Target, a HIT family protein from Paraphotobacterium marinum: MLETNIMSVKLDSVLKSDSHLLGYFPNSYILLMKEKIGPWVVLVPRQQENLTEWYELTESQQNSLNKEINCISHCLKNEFSTDKLNISIIGNIVSQLHIHIVSRQKNDYIWPKPIWGNTKNVQFSTSEIMPIKNKIVNYLTKNFVSFKTTK

Starting minibinder, 94 residues: SKLEKMTDDELPDYLVAVEMGDKDPGKDEKAQRDFVIALLRGMIAAVSKYDDAEAKKLKKDLEAVLAKAEAGEKKISLFDPVNAVMNYLAAKSN

Backbone model:
């Protein structure tokens, strides 16, 4: 049997099913979560196989990811009515390392609580999520040199 | 093959699809090996269009992996090569 890493799953199936893949930065995949809150963006580092924890990254890898997190943060502040960003690493269900960047608004239905344990499991419709997706993709295309959207 | 003829826009989308599990050659070892070889040749063709130092290093690294695949090695790592090619071509598209 041929043993290759190309045949292994590179994105956790729960993350894949719960999101739309927007594209990639040099160091991460960019996901837009389907849940009707936020927008809720997730970055999934692709710098090493089988990453589960932030400390497994080198300082250089962490610095490179910080630039990508900051780009998403600016996007959510500039292009959406964001009162606060919630940025967290929480992997109690999905162990693959992923960083949540969530736009929070004082009038969102969970405010001031964190979203974990408080979502209603209601997804954006296609017509609702497509403008959000396009806004983020357009911002990233203009503001991050090596961002690539997927088709 | 088809991969060798892909543009700099088409190949990265194909590589992403591979990484997402959407291009699966199945369980047959020959099919898996043919798939890996086709990917490597496609990536080599893509980077061979460029003469900068990074392209030359990528080509050399990819050719070393291709030689292992063609020699019948049972363990072939494509994680680093695929990510490097994806990033190289993304940077060239800007």
């Amino acid at each position: 049997m041929l043993e290759t890493n190309i045949m292994s799953v590179k994105l956790d199936s729960v993350l894949k099913s719960d999101s739309h893949l927007l594209g990639y930065f040099p160091n991460s995949y960019i996901l837009l979560m389907k849940e009707k809150i936020g927008p809720w963006v997730v970055l999934v580092p692709r710098q090493q196989e089988n990453l589960t924890e932030w400390y497994e990254l080198t300082e250089s890898q962490q610095n490179s990811l910080n630039k990508e997190i900051n780009c998403i943060s600016h996007c959510l502040k500039n292009e959406f009515s964001t009162d606060k960003l919630n940025i967290s690493i929480i992997g109690n269900i999905v162990s693959q390392l992923h960083i949540h960047i969530v736009s929070r608004q004082k009038n969102d239905y969970i405010w001031p609580k964190p979203i974990w344990g408080n979502t209603k499991n209601v997804q954006f419709s296609t017509s609702e999520i497509m403008p959000i997706k396009n806004k983020i993709v357009n911002y990233l295309t203009k503001n991050f040199v090596s961002f690539k959207t997927t088709k | 093959s088809k991969l060798e003829k892909m543009t700099d826009d088409e190949l990265p989308d194909y590589l992403v699809a591979v990484e997402m599990g959407d291009k699966d050659p199945g369980k047959d070892e020959k099919a898996q090996r043919d798939f890996v070889i086709a990917l490597l040749r496609g990536m080599i063709a893509a980077v061979s269009k460029y003469d900068d130092a990074e392209a030359k290093k990528l080509k050399k690294d990819l050719e070393a992996v291709l030689a292992k695949a063609e020699a019948g090695e049972k363990k072939i790592s494509l994680f680093d090569p695929v990510n490097a090619v994806m990033n190289y071509l993304a940077a060239k598209s800007n």

The site spanned the target's N-terminal stretch, a patch around Y24 and Y29, the R46–E49 loop and the C-terminal tail. The structures and binding effects described here were computed, not measured. Each mutant was compared with the template, the best design so far.

## Mutant 1: D22Q, S93T

Binder D22, in a loop, formed a salt bridge with target K16, while S93, in the last helix, grazed target K148. The predicted verdict was strongly destabilizing for binding. No reliable pose emerged. Neutral glutamine cannot keep a salt bridge, a plausible cost, though neither swap was tested alone.

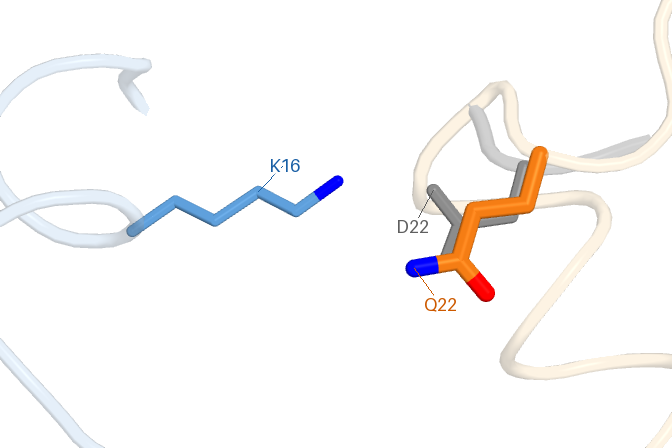
D22Q on the template's pose near target K16, with the old side chain gray, the new orange and target residues blue. Only one of the repeated predictions is pictured each time, with dashes for its possible hydrogen bonds; the discussion ignores those that don't recur across predictions.

## Mutant 2: K5G, A45K

Neither binder K5, in a loop, nor A45, in the second helix, touched the target consistently. With these swaps installed, the model gave an inferior binder. The new residues also stayed clear, but binder D9 lost its salt bridge to target K148, suggesting an indirect effect.

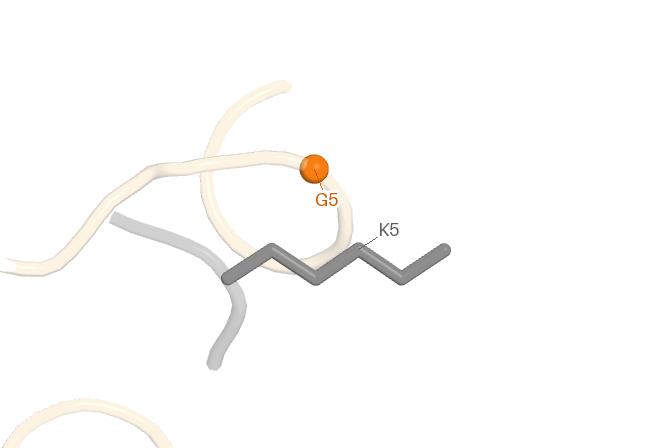
K5G, with the template laid onto the mutant's pose and no target residue close enough to draw.

## Mutant 3: E29L, L39Y

In the binder's second helix, E29 rested against target M1 and L2, and L39 brushed target I6. Predicted affinity fell sharply. The complex could not be placed with confidence; tyrosine may have been too bulky at 39.

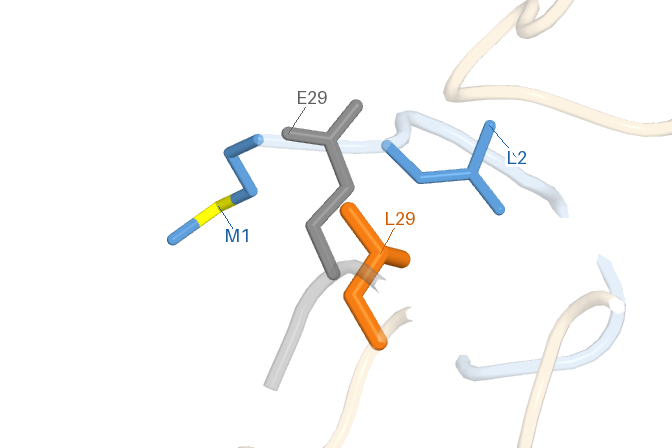
E29L on the template's pose, beside target M1 and L2.

## Mutant 4: V18L, N94F

Binder V18, in the first helix, touched target I6. Terminal N94 lay against target V145 and hydrogen-bonded to its backbone. The computed comparison went heavily to the template. L18 still met I6, and F94 covered target F144 and V145 without the hydrogen bond. Binder M20 also lost its backbone bond to target K16. New contacts, including a salt bridge from binder E19 to target R46, apparently did not compensate.

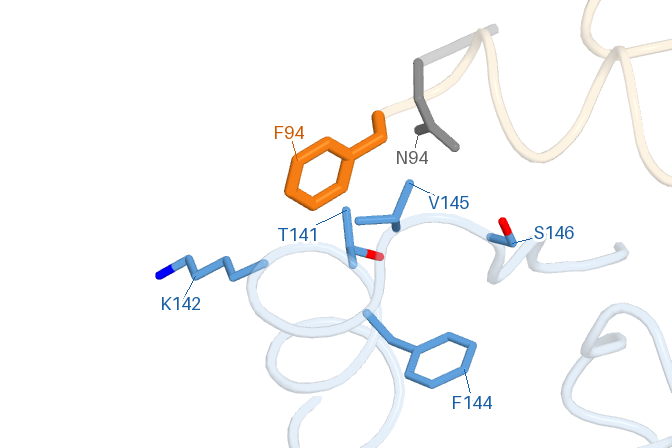
N94F beside target F144, V145 and S146.

## Mutant 5: Q32Y, I76G, N87M

Binder Q32, in the second helix, skimmed target L2 and M7. Strand residue I76 touched target L2 and paired backbones with target E3. N87, in the last helix, hydrogen-bonded to target R46 and the backbone of target P26. The mutant was predicted to bind far less strongly, and its pose was uncertain. Glycine could have loosened the strand, and methionine cannot replace asparagine's hydrogen bonds.

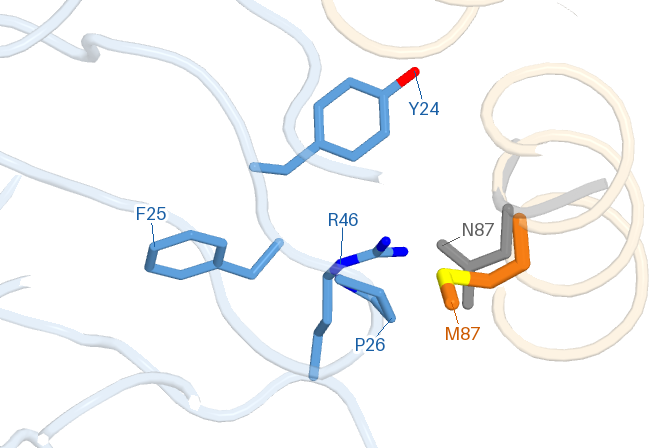
N87M on the template's pose, near target P26 and R46.

## Mutant 6: R33K, L39F

Binder R33, in the second helix, leaned on target L2, and L39 lay at the edge of target I6. The pair was modelled as severely destabilizing for binding, with no dependable pose. Since lysine preserved the charge, suspicion fell on another aromatic ring at 39, though that remained an inference.

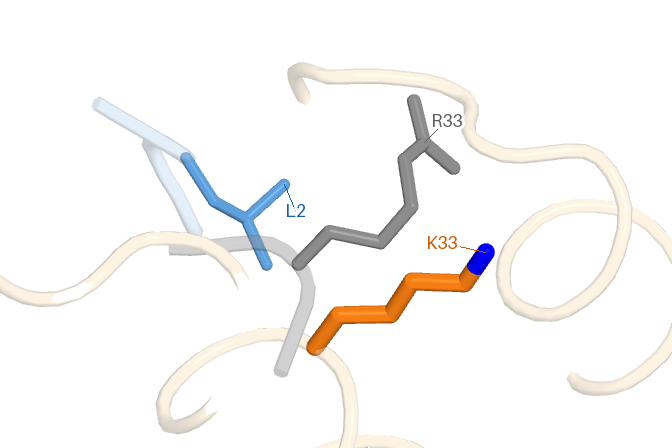
R33K beside target L2.

## Mutant 7: E19P, E29D, V36Q

Binder E19, in the first helix, touched target K10 and hydrogen-bonded to target Y29. In the second helix, E29 met target M1 and L2, and V36 grazed target L2, T4 and I6. These swaps yielded a much poorer predicted binder with no settled placement. Proline lacks a backbone NH and may have distorted the helix, while glutamine added polarity beside hydrophobic residues.

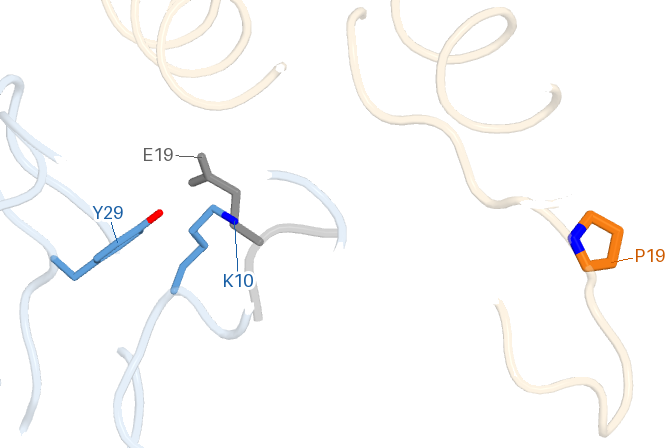
E19P on the template's pose, near target K10 and Y29.

## Mutant 8: P12Y, M86Y

Binder P12, in the first helix, just reached target Y24, against which M86 packed from the last helix. Computed affinity was greatly reduced. No trustworthy pose was found; two added rings may have overcrowded the space around Y24.

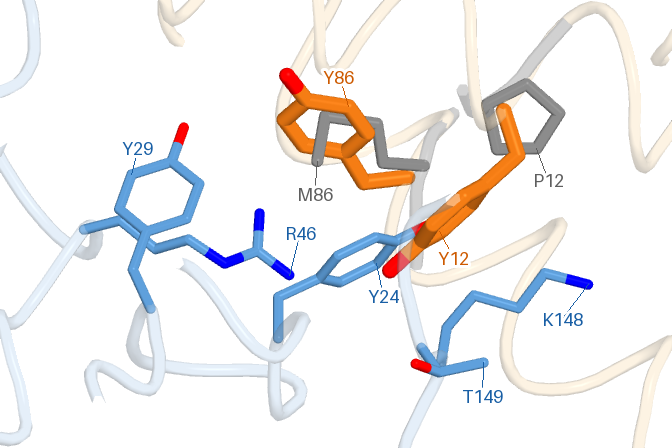
M86Y and P12Y on the template's pose, near target Y24, Y29 and K148.

## Mutant 9: L39I, F79Y

Binder L39 brushed target I6, and F79, early in the last helix, lay against target K10 and Q47–E49. The predicted advantage went to the template. I39 kept the marginal contact, and Y79 gained hydrogen bonds to the backbone of target R46–Q48. However, binder E29 and R33 lost target M1 and L2, respectively. The new bonds may not have repaid those losses and the cost of stripping water from the hydroxyl.

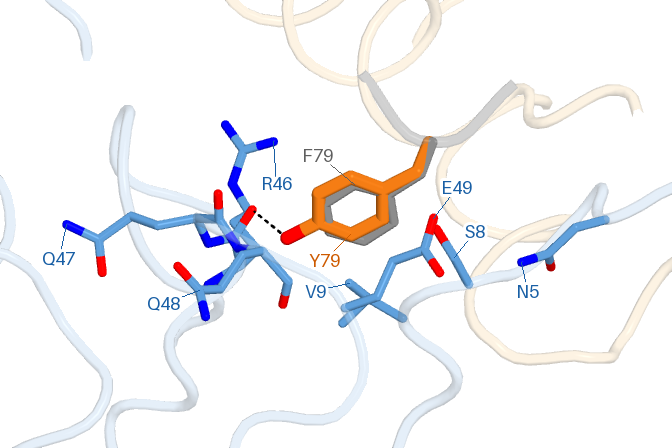
F79Y among target S8, V9 and R46–E49.

## Mutant 10: P12F, I76T, F79Y

Binder P12 skimmed target Y24, I76 held target L2 and E3, and F79 met target K10 and Q47–E49. Binding was expected to be far weaker than the template's, and the pose was unresolved. Y79 had allowed a pose before, so bulk at 12 or polarity at 76 probably contributed.

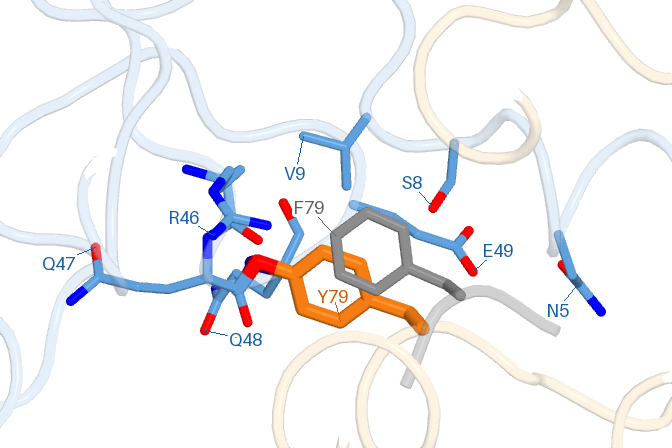
F79Y near target N5, V9 and R46–E49.

## Mutant 11: G42A, S93A

Binder G42, in the second helix, had no regular target partner, and S93 grazed target K148. The swaps were computed to destabilize binding. Neither alanine engaged the target, and binder K75 lost its salt bridge to target E3. These contacts offered no clear explanation.

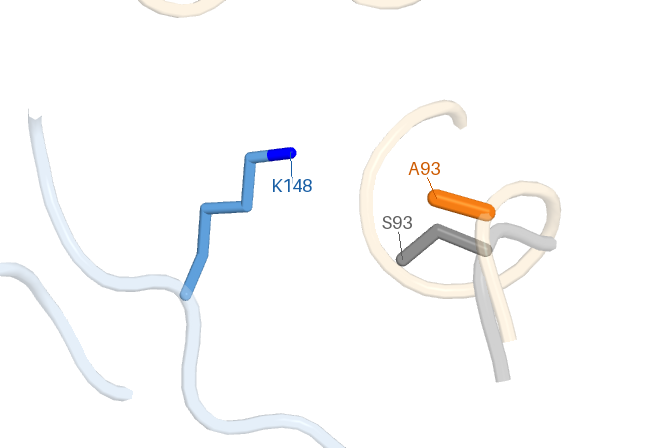
S93A near target K148.

## Mutant 12: E19L, E29G, F79L

Binder E19 contacted target K10 and Y29, E29 rested on target M1 and L2, and F79 lay against target K10 and Q47–E49. With all three swaps, the model gave a superior binder, which became the template.

L19 packed against target I6 and V9 and formed a backbone hydrogen bond with target K10. L79 met target V9, Q48 and E49, its backbone bonding to target N5, while G29 made no lasting contact. Hydrophobic packing around V9 plausibly helped, although no swap could be credited individually.

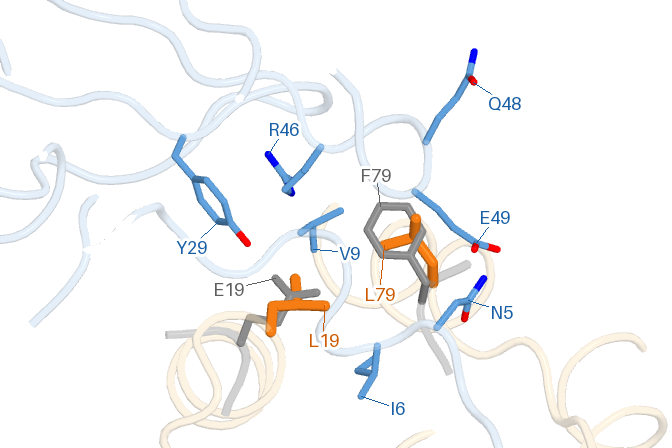
F79L and E19L near target I6, V9, Q48 and E49.

## Mutant 13: I76V, N87L

Binder I76 still paired with target E3 and touched target L2, and N87 bonded to target P26 and R46. Predicted affinity dropped steeply. The pose shifted, leaving V76 only brushing target N5 and L87 resting on P26 without hydrogen bonds. Binder L19 also left target I6 and V9. As in mutant 5, a smaller residue at 76 and a nonpolar one at 87 seemed to weaken two anchors together.

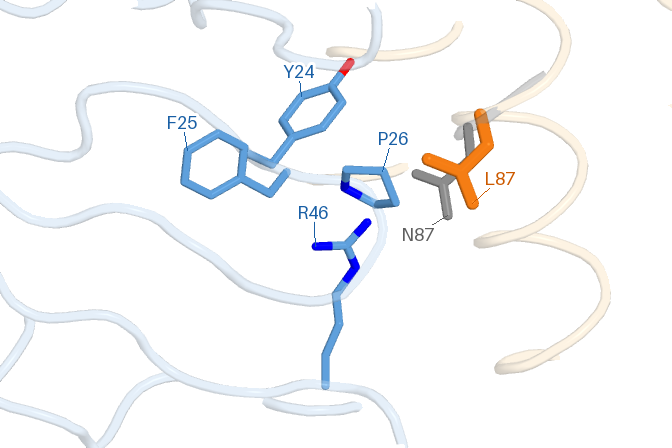
N87L near target P26 and R46.

## Mutant 14: L19F, K75E

Binder L19 contacted target I6, V9 and K10, while K75, in the strand, now only skimmed target E3. The computed comparison favored the mutant, and it became the template.

F19 spread across target V9, K10, L11 and Y29, pairing backbones with L11, and binder M20 regained its backbone bond to target K16. E75 had no consistent partner. The ring probably filled this largely hydrophobic patch better, though the charge reversal may also have mattered.

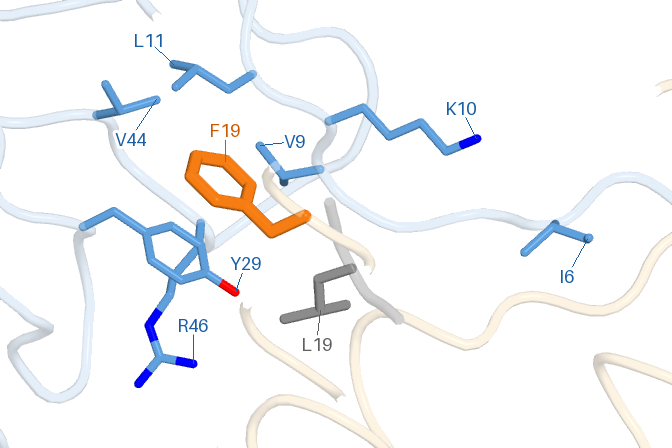
L19F among target V9, K10, L11 and Y29.

## Mutant 15: D9N, F19L, F35W

Binder D9, in the first helix, no longer had a steady partner. F19 covered target V9–L11 and Y29, and F35, in the second helix, touched target I6. The mutant was predicted to bind much less strongly. N9 stayed unengaged and W35 kept I6, but L19 made only a backbone hydrogen bond to target Y29, and binder M20 lost target K16. This supported a ring at 19, yet leucine had served in mutant 12, so the other swaps may have shared the cost.

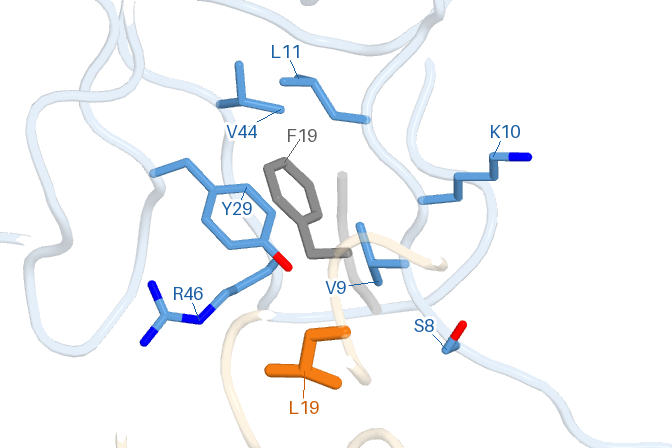
F19L near target V9, K10, L11 and Y29.

## Mutant 16: D13E, L78K, N94K

Binder D13, in the first helix, grazed target T150 and K151. L78, in the last helix, packed against target I6, and N94 bonded to the backbone of target V145. The modelled verdict was heavily destabilizing for binding, with no credible pose. Lysine likely suited neither hydrophobic I6 nor the target's already lysine-rich tail.

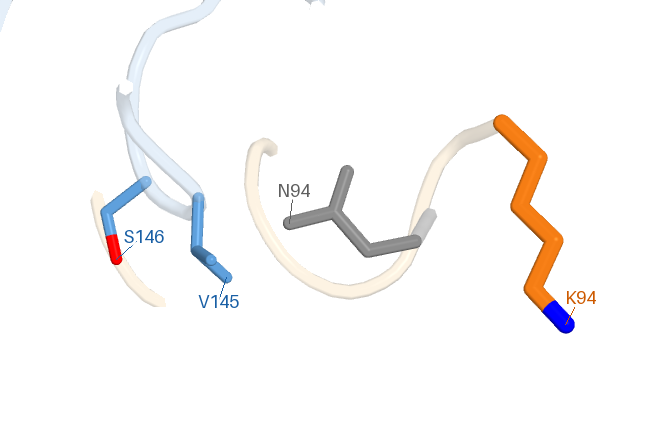
N94K on the template's pose, near target V145 and S146.

## What the target wanted

Mutant 14 was the best design overall, with a confidently modelled interface and better predicted binding than the start. It carried E19F, E29G, K75E and F79L.

Final sequence: SKLEKMTDDELPDYLVAVFMGDKDPGKDGKAQRDFVIALLRGMIAAVSKYDDAEAKKLKKDLEAVLAKAEAGEKEISLLDPVNAVMNYLAAKSN

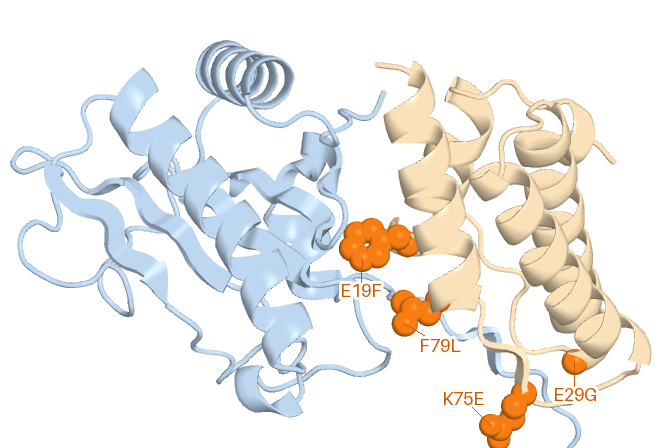
The final complex, target pale blue and binder pale orange, with side chains that differ from the start as orange spheres.

The predictions favored hydrophobic cover for the target's N-terminal stretch. Binder F19 and M20 shared target L11, with the ring reaching target V9 and Y29, while binder F35, V36 and L78 gathered around target I6. Compact L79 sat against target Q48 and E49, and binder V16 and M86 flanked target Y24. Binder I76 ended up paired with the backbone of target N5.

Polar anchors completed the favored interface: acidic binder D22 for target K16, the amides of binder N83 and N87 for target R46, and binder N94 for the backbone of target V145.

Because every mutant combined swaps, the cautions remained tentative. The predictions argued against rings at binder positions 12, 39 and 86, tyrosine at 79, proline at 19, smaller residues at 76, charge at 78, and giving up the polar side chains at 22, 87 or 94.